# Side-chain edits to a minibinder against NlpE

The binder covers a patch of β-strands and adjoining loops on the copper resistance protein NlpE from Bacteroidota, where aromatic and aliphatic side chains lie among polar and charged ones. The target sequence may represent a single domain. All structures and outcomes below come from a predictive model, and none has been tested experimentally.

Target: MKTCFILGCALFGMAACKNNTSKNGASAAKDISGCYHFIHDKDTVFLHLTAAGKTVTGTLSYNYFEKDKSTGSIKGKLYGDTIIADYRFTSEGMESVRQVALLKKGDTLVEGYGDVTEQNGKMVFTNPDSLVYNNDNVLQRTDCP

Starting design, a helical minibinder of 67 residues: QPLSLREFLALFEEFQEAAGQREERRRLREQLKRQVQLLESSSSIEMPWLVRSARARIAVADAEEAQ

Computed backbone of the complex, before any changes:
């Protein structure tokens, strides 16, 4: 008598292949969300980023040695791997607004720099498609406090 | 003699507007480069982001001229 009949579980094995799919859209947004920091000598930058779809929000602080601390919030959009956001911050007791640009490179976010102008009291990138993403501020993923 | 932040921004905007005017852009780039050095070394900068933005654009322009 053949024991191959007990392996009618072969049909079960085929059915198990159907259940591996999951919803991945929300996972992609979560992949960029989290905390990031840059630490070099006495300079620190800290970012807490939350992404929901193409909308990004968060907090951003710059603490450069012997400079005034800059701390505030970001609100902006994700364009592929690029974030362009308004950074509303306080420095020297005064509130200001400028744009900030961040490029996702693996598990890091690289700050972008380039041509700027003042527009209605806000510093904005003149040409956001031509920014330089250099190694001046490479934010590494870290635990959120 | 470092420029004020407003004067520095005006110089940087003038450099940006000189795109396609190679000699004028080179002259403005050298002025901008000198101001970046003065502002970095004096530690009196109140907007380090603006200075970093200018430095990044100077580096691109220097690389383009070396070609």

The starting design meets the target through its first and third helices. Each trial edits the best design so far and is compared with it.

## Trial 1: L50->P

Binder L50, in helix 3, rests against target M123. With proline there, the design falls far behind in the prediction and is discarded. The model can no longer place the binder reliably. Proline lacks a backbone NH and probably distorts the helix, besides removing a hydrophobic contact.

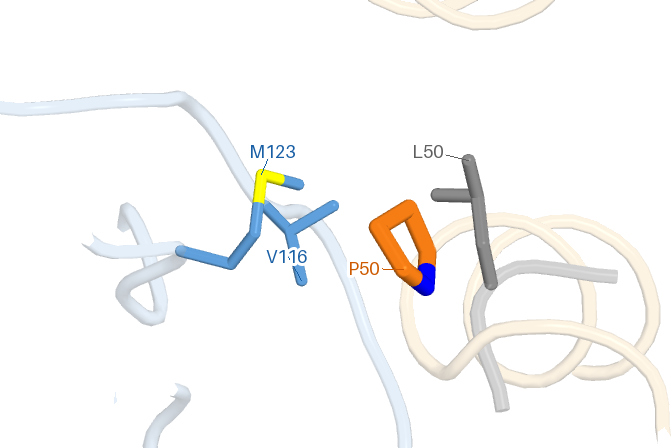
L50->P near target V116 and M123, overlaid on the earlier pose, with the old side chain gray, the new one orange and target residues blue. These views use one predicted model apiece and draw its polar contacts as dashes; the text counts only contacts that most of the models share.

## Trial 2: F12->Y/W49->Q

Binder F12, in helix 1, touches target V116, while W49, in helix 3, lies against target R98, Y113, V116, M123 and F125. The calculation strongly disfavors the pair, and no dependable binding mode emerges. Losing the broad indole ring from a largely hydrophobic site is the likelier cause, although the tyrosine may contribute.

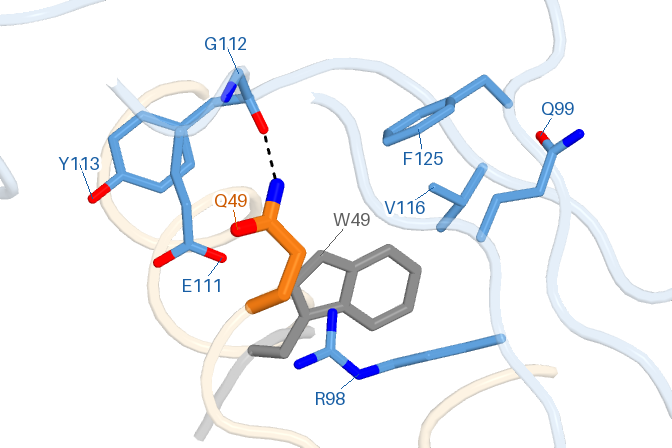
W49->Q with target R98, Y113, V116 and F125.

## Trial 3: L9->T/E46->I

Binder L9, in helix 1, contacts target V116 and M123, whereas E46, in helix 3, has no stable partner. This variant comes out behind, with an uncertain placement. Threonine may be too short and polar to replace the leucine, but the edits cannot be separated.

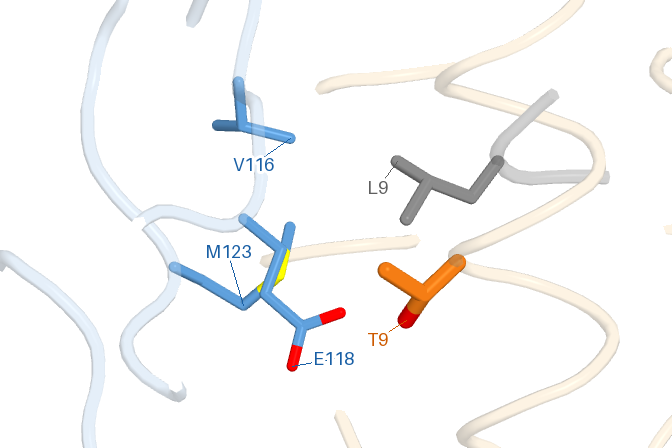
L9->T with target V116, E118 and M123.

## Trial 4: L9->E/F12->V

Binder L9 and F12 both lean on target V116, and L9 also reaches M123. Editing them together is heavily disfavored, leaving the docking unresolved. A charge and a smaller side chain plausibly strip this nonpolar patch of its cover.

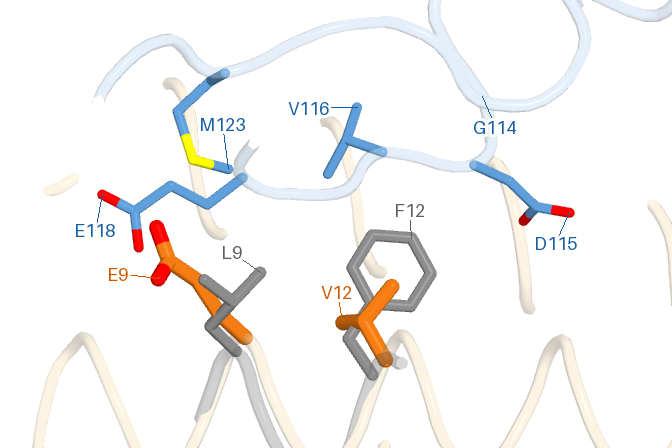
L9->E/F12->V, overlaid on the earlier pose, with target V116, E118 and M123.

## Trial 5: R52->H

Binder R52, in helix 3, lies along target Y64 and Y113. Histidine puts the design far behind in the prediction, with no trustworthy pose. Being shorter and mostly uncharged, it probably cannot match arginine's reach across the tyrosines toward acidic target D136.

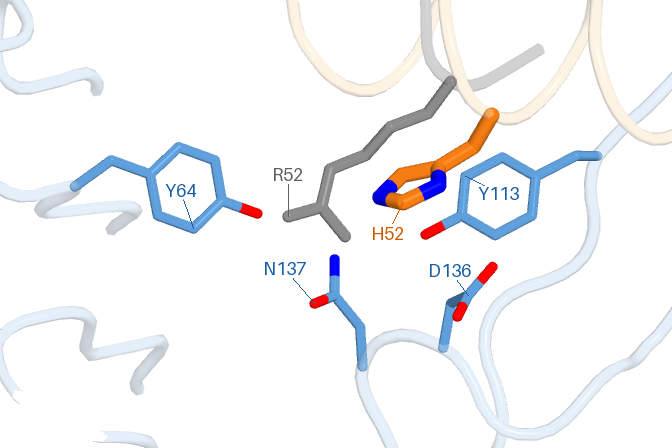
R52->H with target Y64, Y113 and D136.

## Trial 6: E13->D/R52->A/R55->I

Binder E13, in helix 1, hydrogen-bonds to target T117. In helix 3, R52 contacts target Y64 and Y113, and R55 grazes D136. The combination is strongly disfavored, and the model settles on no clear arrangement. Truncating R52 is a plausible cause given trial 5, though the other edits may share the cost.

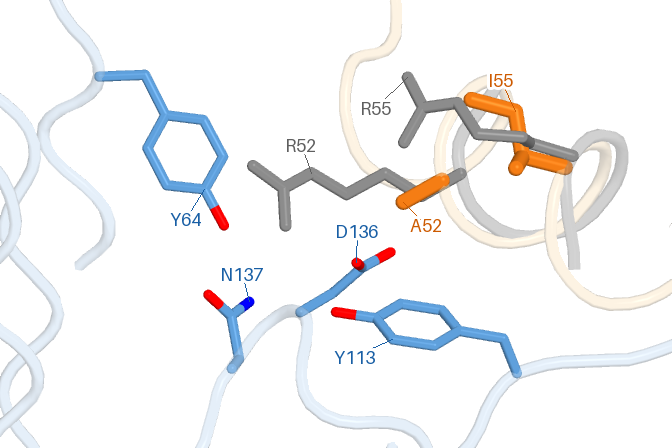
R52->A/R55->I, overlaid on the earlier pose, with target Y64, Y113 and D136.

## Trial 7: V60->F

Binder V60, late in helix 3, only brushes target V132. The phenylalanine variant comes out far behind, and its position on the target is uncertain. The ring may be too bulky here, but so slight a contact hardly explains the result.

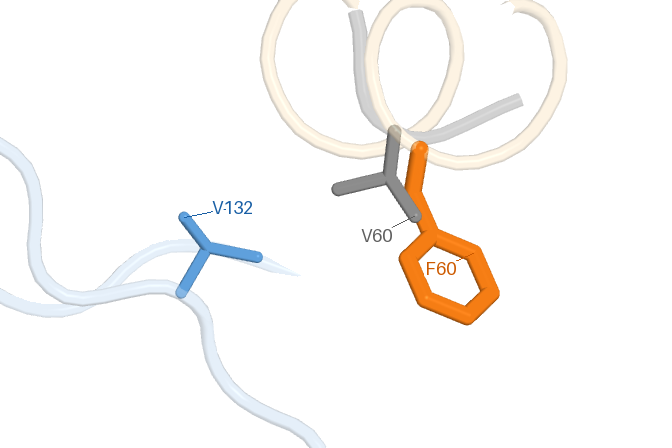
V60->F beside target V132.

## Trial 8: R52->K

Binder R52 sits against target Y64 and Y113. The calculation favors lysine, and this variant becomes the best design so far. K52 keeps the tyrosine contacts and adds a salt bridge to target D136. Together with the histidine result, this suggests that the site suits a long, positively charged side chain.

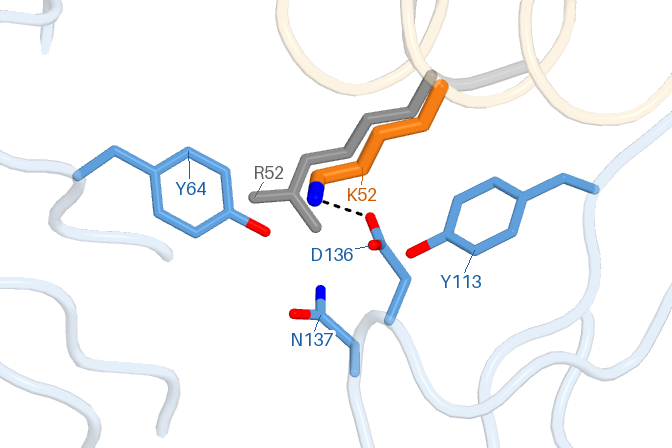
R52->K with target Y64, Y113 and D136.

## Trial 9: S41->G

Binder S41, in the loop before helix 3, makes no consistent target contact. Glycine leaves the prediction about level, so serine stays. G41 just grazes target K67, and the serine side chain seems to matter little.

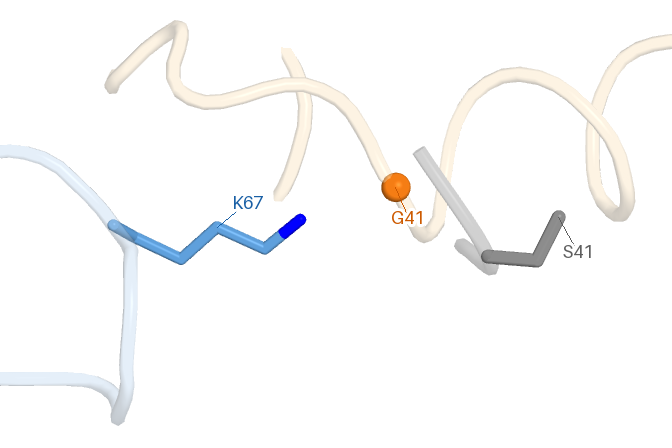
S41->G near target K67, with the old binder overlaid on the new pose.

## Trial 10: I45->F/K52->R/S53->N

These edits all lie in helix 3. Binder I45 skims target K67, K52 contacts Y64 and Y113 and pairs with D136, and S53 lightly touches Y113, G114 and V116. The variant comes out ahead in the prediction, and all three edits are carried forward.

Binder F45 now nestles against target Y62, S70 and F89. N53 fits more closely against target Y113, G114 and V116 and hydrogen-bonds to the G114 backbone. The restored R52 touches target Y64, Y113 and D136. The added aromatic packing and hydrogen bond could both help, but no edit can be credited alone.

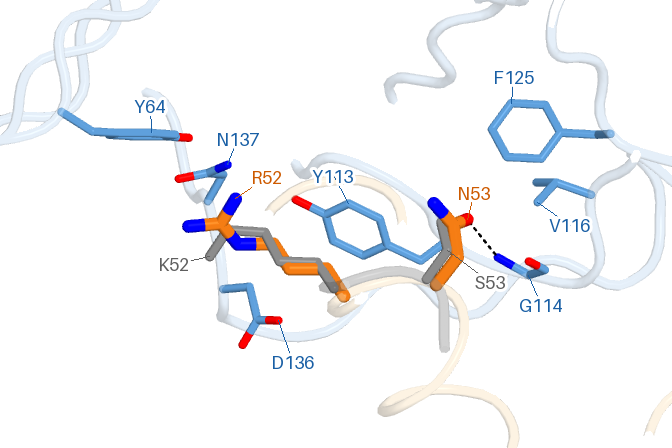
K52->R/S53->N with target Y64, Y113, G114, V116 and D136.

## Trial 11: Q16->R/F45->R/V60->A

Binder Q16, in helix 1, touches target D115 and hydrogen-bonds to the V116 backbone. F45 occupies the patch at target Y62, S70 and F89, and V60 brushes V132. The set is strongly disfavored and is dropped.

Binder R16 keeps the backbone bond, touches target T126 and forms a salt bridge with D115, but R45 and A60 find no lasting partners. Although binder L9 gains target T117, the E13 bond to T117 is lost, as are the contacts of binder W49 with target F125 and binder R52 with target Y64. Vacating the aromatic patch may be the main cost.

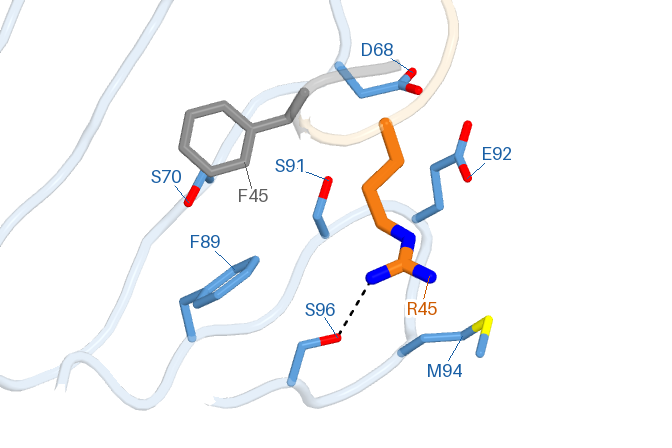
F45->R with target S70, F89 and S91.

## Trial 12: E46->Y

In the best design so far, binder E46 touches target F89 and hydrogen-bonds to S96. Tyrosine lands far behind in the prediction and is not kept. Y46 contacts target K67 instead, while binder R52 loses target Y64 and D136. The large ring may shift how helix 3 sits.

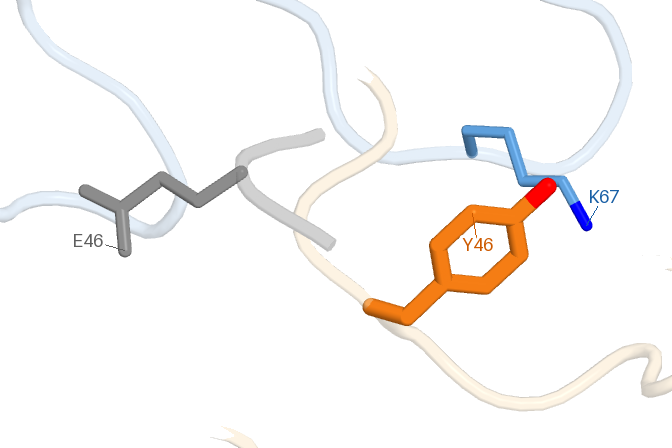
E46->Y near target K67, with the old binder overlaid on the new pose.

## Trial 13: E13->V

Binder E13 forms a hydrogen bond with target T117. Valine is favored by the calculation and is carried forward. V13 rests against the same threonine, so the hydrogen bond appears dispensable. A small nonpolar group may suit the threonine's methyl, and it also removes a negative charge near target E118.

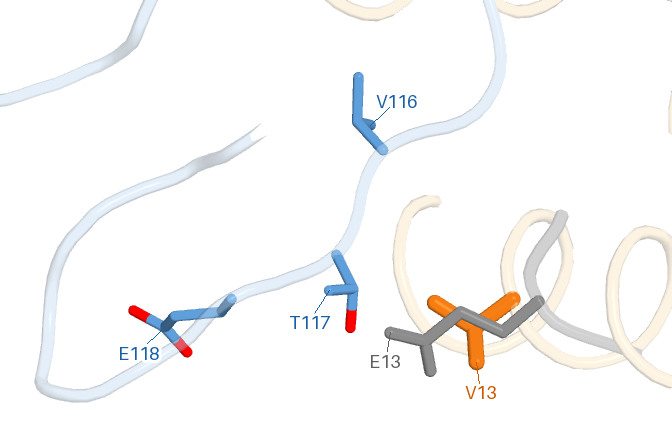
E13->V with target V116, T117 and E118.

## Trial 14: E46->D/P48->Q

Binder E46 now lies near the like-charged target E92, and P48, early in helix 3, touches target Y64 and K67. The pair comes out ahead, giving a new best design so far.

Binder D46 contacts target F89 and M123, while Q48 retains K67. Binder S41 and S43 gain backbone hydrogen bonds to target K67 and D68, respectively, and F45 gains contact with target Y62. Binder R55 loses a salt bridge to target D136. The shorter acid may ease repulsion, and replacing proline may let the preceding loop settle, but these effects are not isolated.

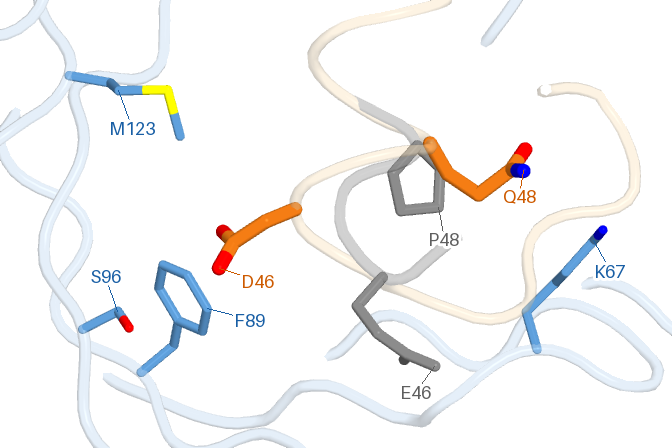
E46->D/P48->Q with target K67, F89 and M123, the old binder overlaid on the new pose.

## Trial 15: R34->E

Binder R34, in helix 2, has no regular contact with the target. The calculation is essentially indifferent to the charge reversal, and arginine remains. E34 is likewise out of contact, which probably explains the tolerance.

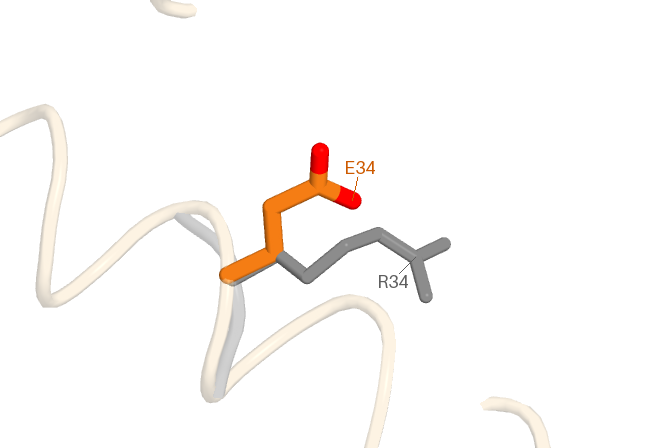
R34->E, with no target residue close enough to draw.

## Trial 16: S43->K/N53->S

Binder S43, in the loop, shares a main-chain hydrogen bond with target D68. N53 touches target Y113 and V116 and bonds to the G114 backbone. This variant comes out behind in the prediction and is set aside.

Binder K43 preserves the main-chain bond, but S53 only skims its neighbors. Binder D46 also loses target M123, and R52 loses its salt bridge to target D136. Serine's shorter reach is the likelier cause, though it is not tested alone.

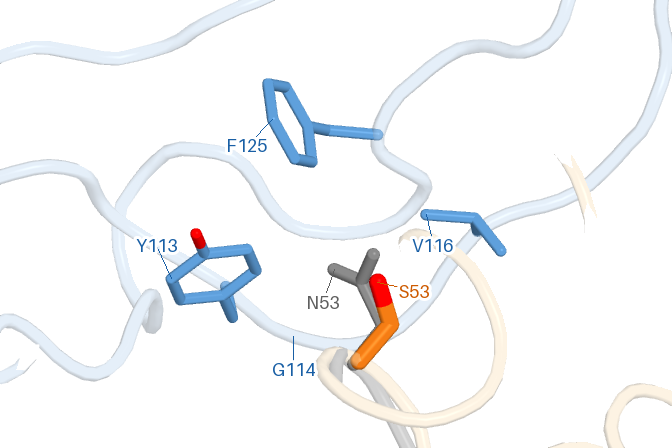
N53->S with target Y113, G114 and V116.

## Trial 17: F12->W

Binder F12 rests on target V116. Tryptophan is disfavored by the calculation, so phenylalanine stays. W12 touches target G114, D115 and V116 and hydrogen-bonds to D115. However, binder V13, W49 and R57 lose target T117, Y113 and G114, respectively. The larger ring seems to gain its contacts by displacing its neighbors.

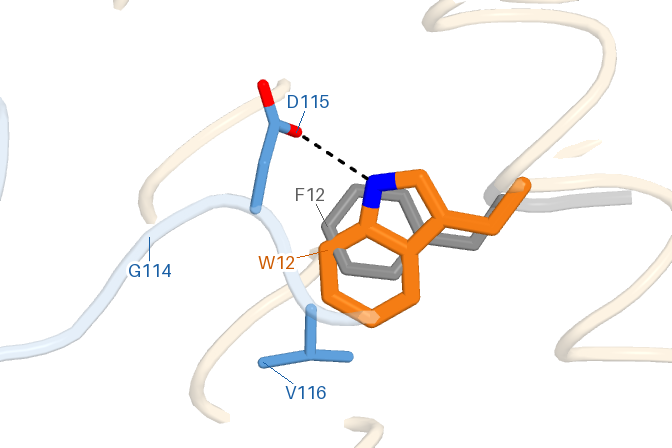
F12->W with target G114, D115 and V116.

## The final design

The best design overall comes from trial 14 and differs from the start by E13->V/I45->F/E46->D/P48->Q/S53->N. It comes out far ahead of the starting design, and its interface is predicted with confidence.

Final sequence: QPLSLREFLALFVEFQEAAGQREERRRLREQLKRQVQLLESSSSFDMQWLVRNARARIAVADAEEAQ

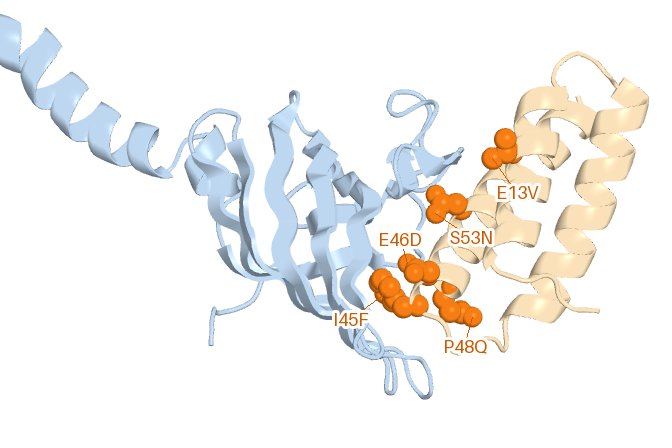
The final complex, with the target pale blue, the binder pale orange and side chains that differ from the start as orange spheres.

## What this target wants from a binder

The predictions favor hydrophobic cover around target V116. Binder W49 spans target R98, Y113, V116, M123 and F125, with F12 also on V116 and the small V13 on T117. Another aromatic, binder F45, meets target Y62, S70, Y87, F89 and R98, although its benefit is seen only alongside other edits.

Around this core, the calculation prefers a long cation, lysine or arginine, at binder position 52 to cross target Y64 and Y113 and reach D136. In the favored design, the amides of binder Q16 and N53 bond to the target backbone at V116 and G114, and binder R57 pairs with target D115. Binder residues 40 to 43 hold target K67 and D68 through backbone hydrogen bonds, with the compact D46 and non-proline Q48 nearby.

The predictions argue against proline at binder position 50, histidine at 52, and larger rings at 12, 46 or 60. Less certainly, because the edits come in groups, they discourage polar replacements at 9, 45 and 49 and smaller side chains at 12, 52 and 53. A new contact is not expected to improve binding if it costs established ones nearby.